Researcher: Which surface does this antibody Fv cover on its target, an archaeal DUF1653 domain-containing protein?
The target sequence: MEEIKRGIYRDYKGALYMVICVAKYSENLEELVVYKATIGDWNIWAKPKCKFLEEIAVNGKKVPRYKYDGPIPGSR
The starting design: VH: QVQLVQSGSELKKPGASVKVSCKASEYTFTDESMNWVKQAPGQGFEWMGWINTESGNPTYAQGFTGRFVFSLDTSVSTAYLQISSLKAEDTATYYCANMVKYAFAYWGQGTTVTVSS VL: DVVMTQTPPSLPVNPGEPASISCRSSQSLTDILGDTYLHWYLQKPGQSPQLLIYKASNGFSGVPDRFSGSGSGTDFTLKISWVEAEDVGVYFCSQSMQFPFTFGGGTKLEIK

The two are predicted to dock like this:
Amino acid sequence: MEEIKRGIYRDYKGALYMVICVAKYSENLEELVVYKATIGDWNIWAKPKCKFLEEIAVNGKKVPRYKYDGPIPGSR
Amino acid sequence: QVQLVQSGSELKKPGASVKVSCKASEYTFTDESMNWVKQAPGQGFEWMGWINTESGNPTYAQGFTGRFVFSLDTSVSTAYLQISSLKAEDTATYYCANMVKYAFAYWGQGTTVTVSS
Amino acid sequence: DVVMTQTPPSLPVNPGEPASISCRSSQSLTDILGDTYLHWYLQKPGQSPQLLIYKASNGFSGVPDRFSGSGSGTDFTLKISWVEAEDVGVYFCSQSMQFPFTFGGGTKLEIK
């Protein structure tokens, strides 16, 4: 099982997201990636780990939905 | 105490390139990302992005995804900002800065790049 | 982008008098956990900026107690309980809640 790094991720459009942690959904133990968007809204979101790690088709080419882009600034 | 010492000010012509250095001391260089901030004459600040000093992965703010390159030489604890194809609008003072508690706690002294014909 | 609006743009003050600077953000800078990502800086003439207040109300190391910050959400205030000659310069607020990190336009503090 791949480990999710905490930090900044970039989607294929260039938008940045901050991964805070990985939680377990108490009802079925599914792992959820907990993150916040960096654009327009500070809500905290959760996404199934497999969906967070999936590849998507962009212009006929498979790319990661979210690519790790480094640690959160000032958090170290 | 953390110190960030930048290279000296430069006078350049349009179309040239410049490479600004920022040498860090009094802390472990790879422990904190290095940010770059632009201050145009008589104006406020514009965050340009940062570079992860452990991995070397840069992150650029949207207005700085083209002619601007962040790089490192970890052997001398130094971060670099390179600007290619210089334009008059690049005339500014450029700062390197470290963040602590999500604020820019430590700043270099600034490097003024002047672009004129 | 989060727009940071400072008022006033210029603030002439007599030595020994209080000063107050306002910063307003276009979006809340206070997250659901109650943390606030608003910071204050001073740029003295000919110098690089220095951090005064982080996370709205916390004085940075070495900053005199006469500097204080307050506010949450979208409205923030920096207060100087009495102004000294060494306080002249341009004061900036900034936010680090969302990318890109953005700064206010500045408030120039001058001695009358």

Modeller: It covers a largely hydrophobic patch. The heavy chain (HC) meets target I8 in a strand and I72 and P73 in the C-terminal loop. The light chain (LC) meets target I8, L16, M18, T38, W42 and I44. Numbering runs sequentially along each chain. All structures and binding effects here are inferred by computation, not observed.

Researcher: Take S to E at LC position 28 with F to Y at LC position 99. S28 in CDR-L1 grazes target W42. F99 in CDR-L3 packs against target I8, L16, M18 and T38, sharing a backbone hydrogen bond with T38.

Modeller: The mutant ranks about the same and is not kept. E28 still only grazes W42, while Y99 trades the old contacts for target I39. The contacts don't explain why that costs so little.

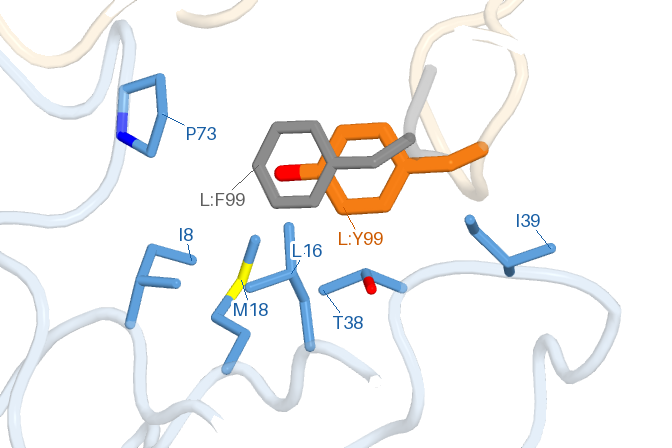
LC F99Y near target I8, L16, M18, T38 and I39, with the old side chain gray, the new one orange and target residues blue. Dashes in these pictures mark polar contacts in a single prediction; the text goes by what most predictions agree on, which may be fewer bonds.

Researcher: What about I to V at LC position 32? This CDR-L1 isoleucine rests on target W42 and I44.

Modeller: The modelled interface is essentially unchanged, so isoleucine stays. The shorter valine holds W42 but loses I44, which suggests that contact matters little.

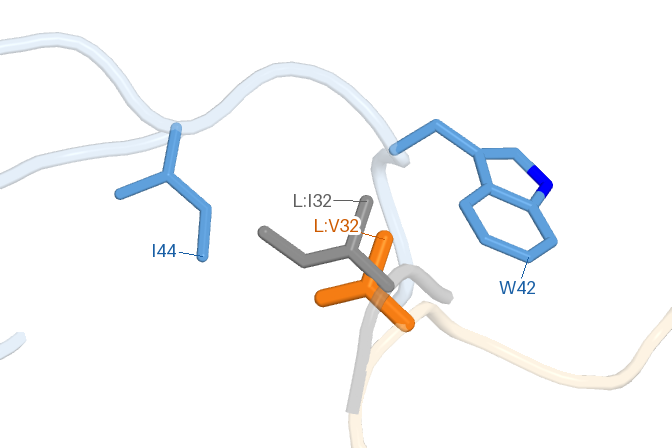
LC I32V beside target W42 and I44.

Researcher: And T to W at HC position 30 with W to A at HC position 50? T30 in CDR-H1 has no consistent contact, and W50 in CDR-H2 lies against target I8 and P73.

Modeller: This mutant is less likely to bind, by the model, and is dropped. It has no reliably predicted pose. Removing the ring from a hydrophobic patch may hurt, but so may the added bulk at 30, and the two cannot be separated.

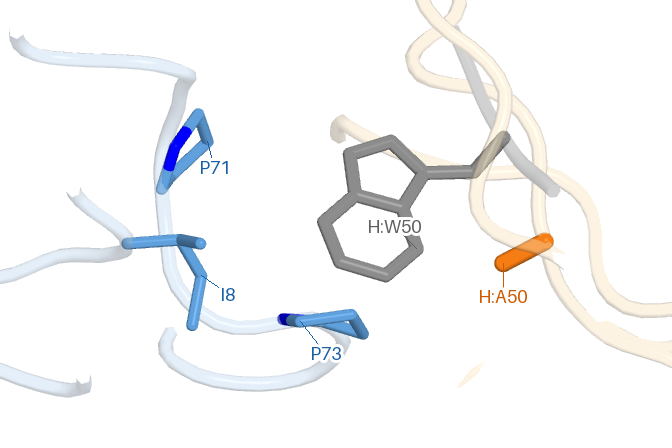
HC W50A near target I8, P71 and P73.

Researcher: How does E to I at HC position 32 fare? The CDR-H1 glutamate brushes target G74 and R76.

Modeller: The calculation disfavors it, so glutamate remains. The model cannot place this mutant with confidence. An acid may suit the neighborhood of positively charged R76 better than a hydrocarbon does, though such faint contacts are thin evidence.

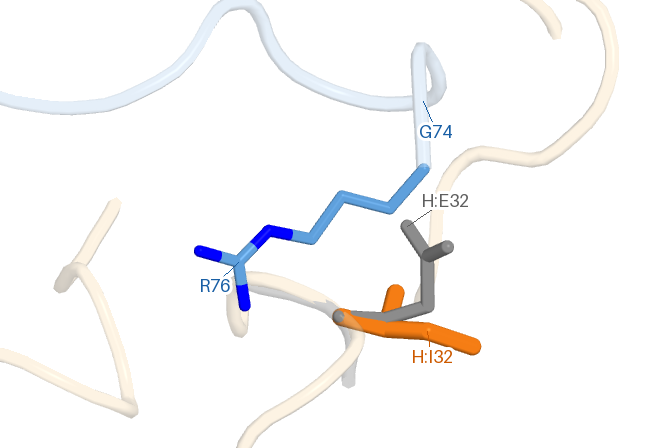
HC E32I, laid onto the earlier design's pose, near target G74 and R76.

Researcher: Consider Y to F at HC position 102, in CDR-H3, where tyrosine leans on target I72.

Modeller: The ranking barely moves, and tyrosine is retained. F102 touches target I72, G74 and S75, with a backbone hydrogen bond to G74. HC E32 also gains a salt bridge to target R76, and HC K101 packs against that arginine. These additions bring no predicted advantage, but the hydroxyl appears dispensable.

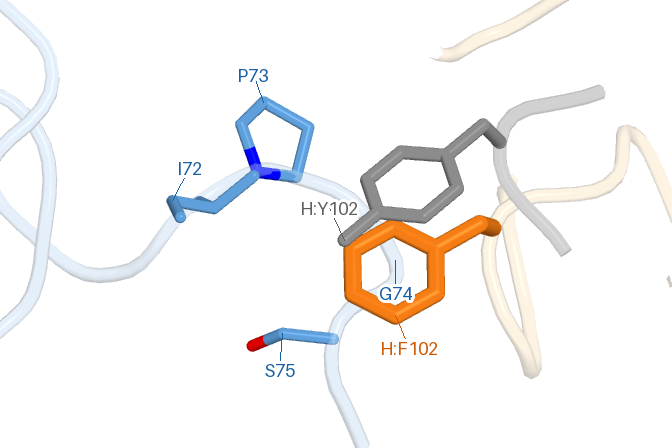
HC Y102F along target I72 to S75.

Researcher: What does I to Q at LC position 32 do to the isoleucine's packing with target W42 and I44?

Modeller: The mutant is about as likely to bind, by the model, and the starting design stands. Glutamine only skims I44. Together with the valine result, this implies that hydrophobic packing here contributes little.

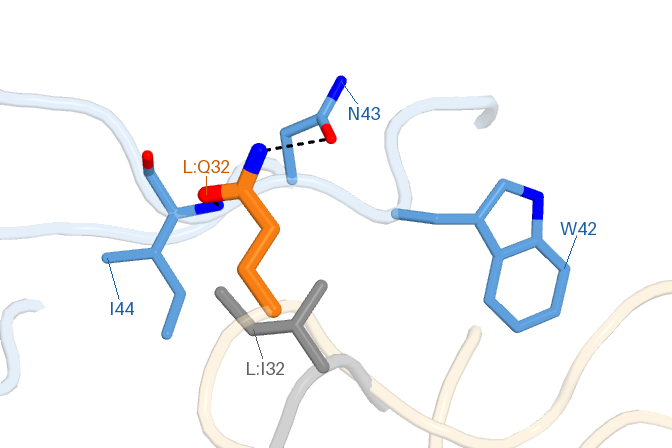
LC I32Q beside target W42, N43 and I44.

Researcher: Suppose the swap is W to Y at HC position 50, replacing the ring against target I8 and P73.

Modeller: The modelled interface improves greatly, making this the best design so far. Y50 keeps only P73, but other contacts appear: HC T59 packs against target L16, LC M97 hydrogen-bonds through its backbone to target K36, and LC F99 reaches P73. The smaller ring probably lets both chains settle more closely.

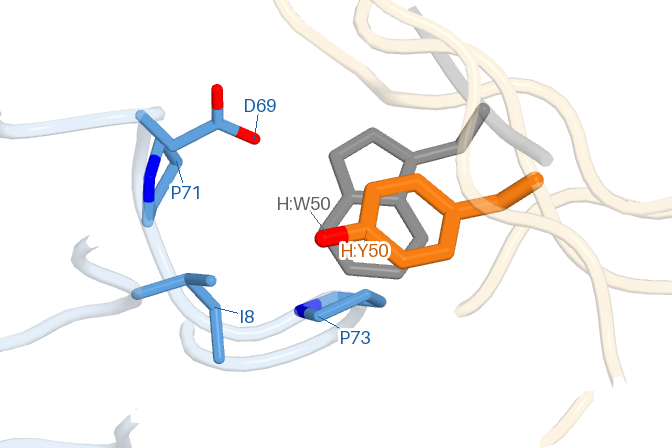
HC W50Y near target I8, D69, P71 and P73.

Researcher: On that background, what about F to Y at LC position 99 alone? The phenylalanine now contacts target I8, L16, T38 and P73.

Modeller: It ranks level with the best design so far and is not adopted. Y99 packs against target M18 and T38, with a backbone hydrogen bond to T38. Either aromatic ring seems acceptable.

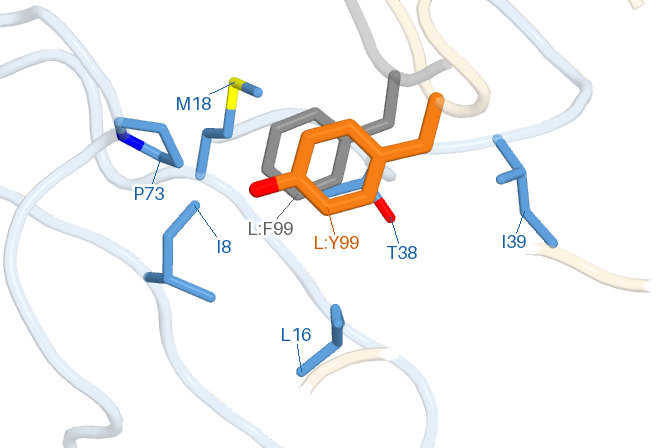
LC F99Y among target I8, L16, M18, T38 and P73.

Researcher: And F to S at LC position 99, against those same neighbors of the phenylalanine?

Modeller: That mutant ranks far lower and is discarded. No dependable pose emerges. Since tyrosine is tolerated, the likely problem is the missing ring: a small polar serine cannot cover this hydrophobic surface.

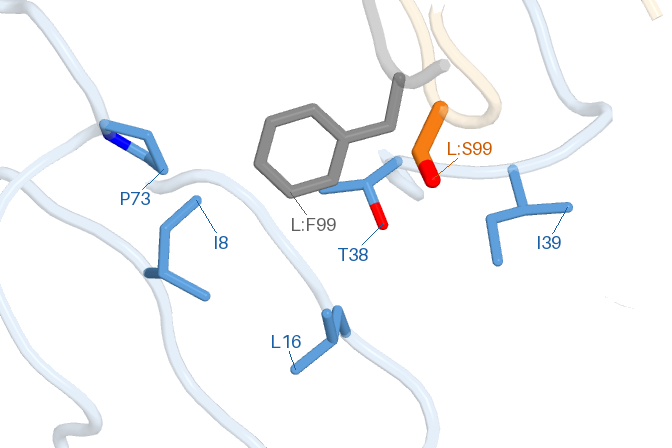
LC F99S near target I8, L16, T38 and P73.

Researcher: Take K to T at HC position 101 with Y to W at HC position 102. Both CDR-H3 residues now share backbone hydrogen bonds with target G74, and Y102 also lies along target I72, G74 and S75.

Modeller: The pair is disfavored by the calculation, and neither swap is kept. T101 loses its hydrogen bond and hardly reaches G74. W102 keeps its own bond and still packs against I72 and S75. Weaker backbone pairing could be responsible, though neither swap is isolated.

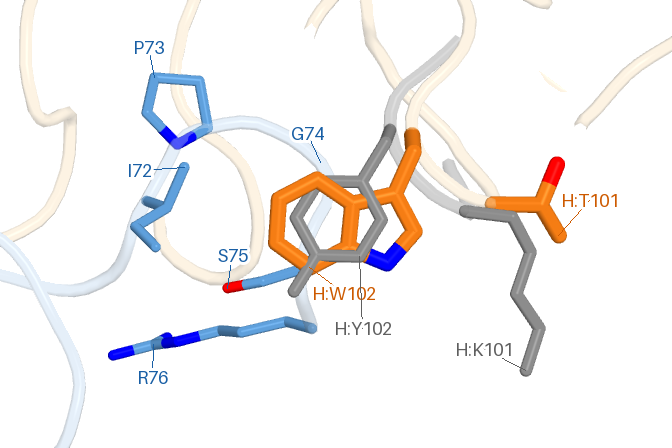
HC K101T and Y102W along target I72 to R76.

Researcher: In CDR-L1, how about Q to W at LC position 27 with L to F at LC position 33? Q27 rests on target W42, and L33 makes no lasting contact.

Modeller: This mutant ranks higher, and both swaps enter the best design so far. W27 packs against W42, and F33 reaches target I20 and C21, while LC F99 lets go of target L16. Both rings plausibly bury more hydrophobic surface, but the credit cannot be divided.

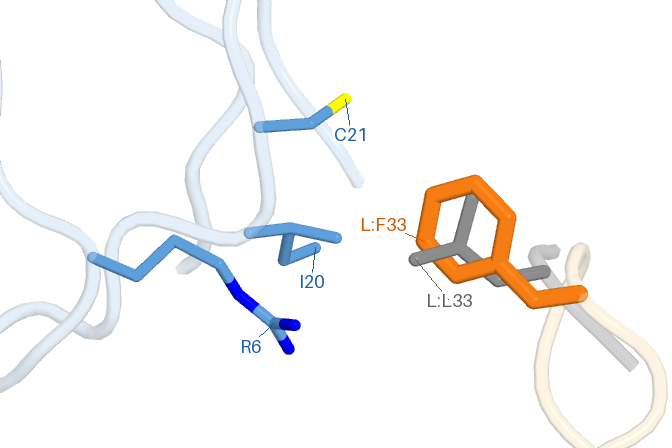
LC L33F near target R6, I20 and C21.

Researcher: What happens with Y to P at HC position 102? The tyrosine covers target I72, G74 and S75 and has its backbone bond to G74.

Modeller: The modelled interface deteriorates sharply, so tyrosine stays. Proline touches only G74, without the hydrogen bond, and a new bond from LC Q98 to target K36 does not compensate. Proline has no backbone NH or aromatic ring and restricts the loop's shape, any of which could matter.

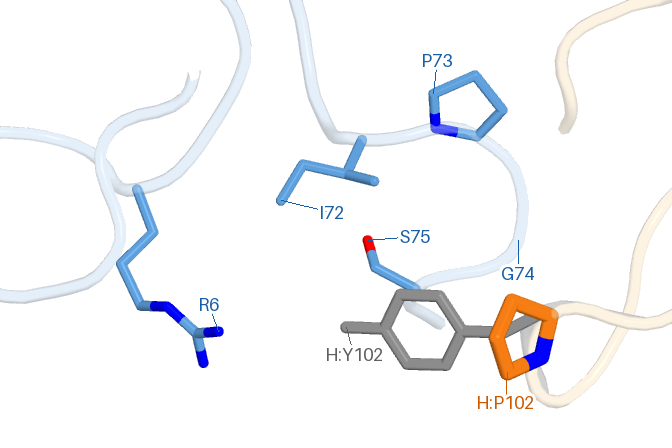
HC Y102P near target I72 to S75.

Researcher: And P to A at HC position 58, a CDR-H2 residue just within reach of target R10?

Modeller: The calculation shows no real preference, and proline is left in place. Alanine is equally marginal to R10, so this side chain probably does little at the interface.

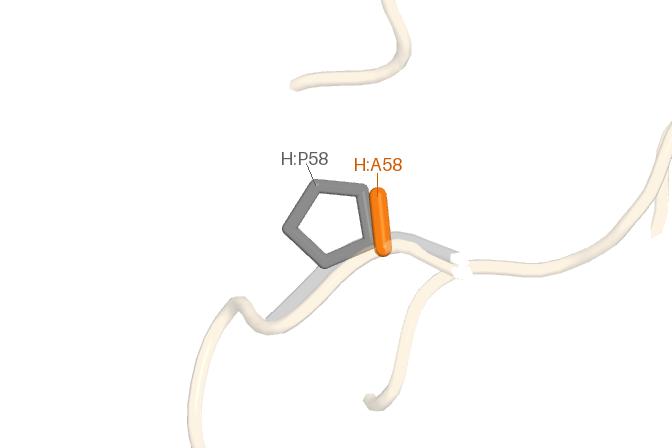
HC P58A, with no target residue close enough to be drawn.

Researcher: How does Q to E at LC position 98 do? This CDR-L3 glutamine packs against target K36 and W42.

Modeller: It ranks worse and is set aside. E98 forms a salt bridge with K36, but LC M97 loses its backbone bond to that lysine, and LC F99 loses a contact with target M18. The charge pair may pull the loop out of position, or fail to repay the cost of shedding water.

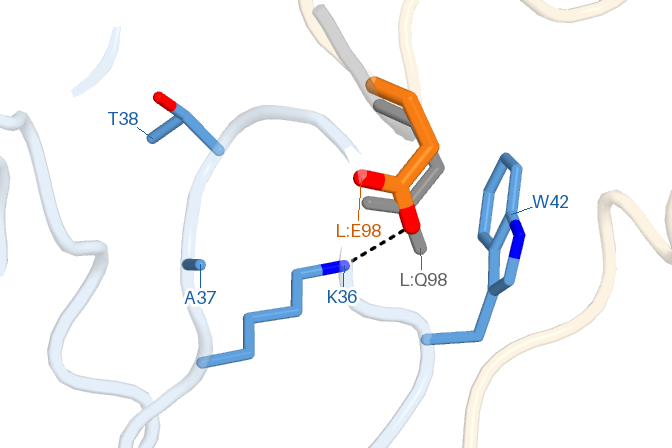
LC Q98E near target K36, A37, T38 and W42.

Researcher: What about Y to W at HC position 50, restoring the original residue where tyrosine sits on target P73?

Modeller: By the model, the mutant is less likely to bind, so Y50 remains. Tryptophan still touches P73, and HC T59 gains a hydrogen bond to target R10, but LC F99 loses P73. This supports the inference that the larger ring keeps the light chain from that proline.

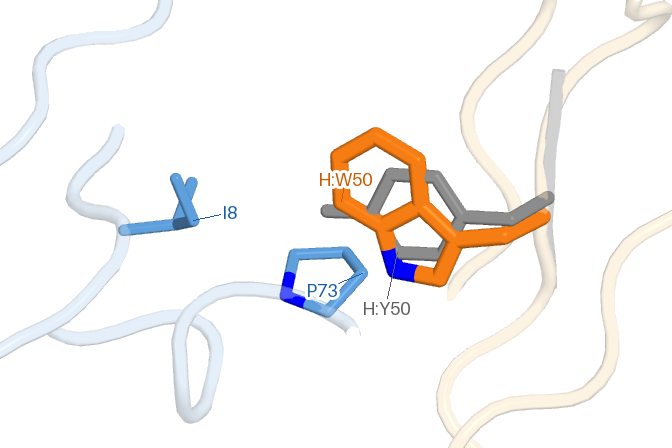
HC Y50W beside target I8 and P73.

Researcher: And N to Y at HC position 52? The CDR-H2 asparagine hydrogen-bonds to the backbone of target D69.

Modeller: The calculation favors it, and it is carried forward. Y52 lies along target D69, G70 and P71, hydrogen-bonding to the backbones of G70 and P71. HC T59 bonds to target R10, HC M99 reaches target G74, and LC Q98 bonds to target K36, although LC F99 loses target M18. Tyrosine probably suits this exposed backbone because it offers both a flat ring and a hydroxyl.

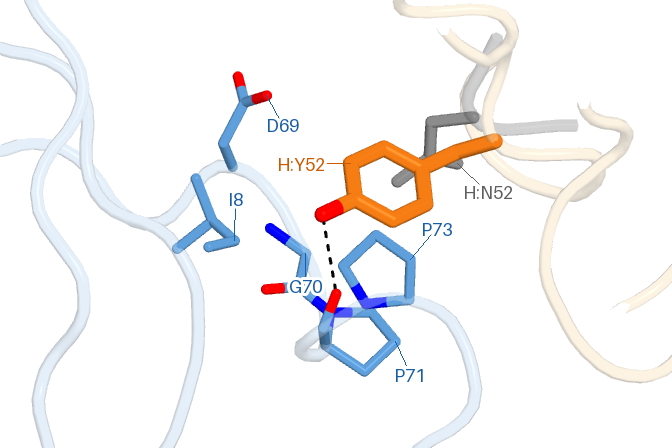
HC N52Y near target I8, D69, G70, P71 and P73.

Researcher: Which design is best overall?

Modeller: That last mutant, which combines HC W50Y and N52Y with LC Q27W and L33F. It ranks far higher than the start, with a confidently predicted interface.
Its sequence: VH: QVQLVQSGSELKKPGASVKVSCKASEYTFTDESMNWVKQAPGQGFEWMGYIYTESGNPTYAQGFTGRFVFSLDTSVSTAYLQISSLKAEDTATYYCANMVKYAFAYWGQGTTVTVSS VL: DVVMTQTPPSLPVNPGEPASISCRSSWSLTDIFGDTYLHWYLQKPGQSPQLLIYKASNGFSGVPDRFSGSGSGTDFTLKISWVEAEDVGVYFCSQSMQFPFTFGGGTKLEIK

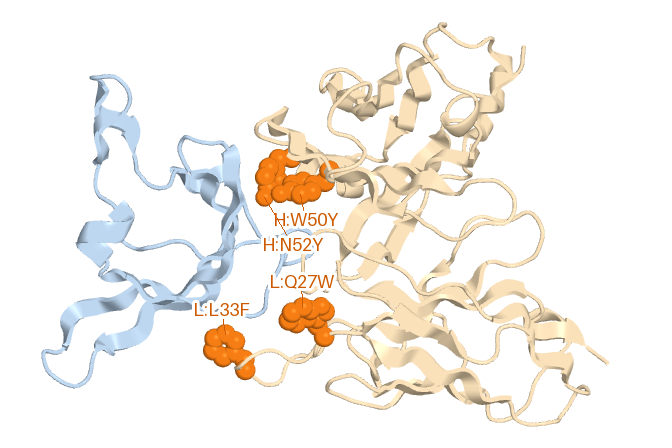
The whole final complex, with the target pale blue, the binder pale orange and side chains that differ from the start as orange spheres.

Researcher: So what does this target want from a binder?

Modeller: The predictions favor hydrophobic side chains around target P73, supplied by HC Y50 and M99 and LC F99 and F101. HC position 50 does better with tyrosine than tryptophan. LC position 99, which also covers target I8 and T38, calls for an aromatic ring.

They also favor hydrogen bonds to the target's backbone: HC Y52 to G70 and P71, and HC K101 and Y102 to G74, with phenylalanine tolerated at 102. Neutral LC Q98 and the backbone of LC M97 engage target K36. LC W27 and F33 are favored as a pair, covering target W42, I20 and C21.

LC position 32 and HC position 58 tolerate the swaps tried. The predictions argue against serine at LC 99, proline at HC 102, isoleucine at HC 32, the paired HC swaps T30W with W50A and K101T with Y102W, and glutamate at LC 98, despite its salt bridge.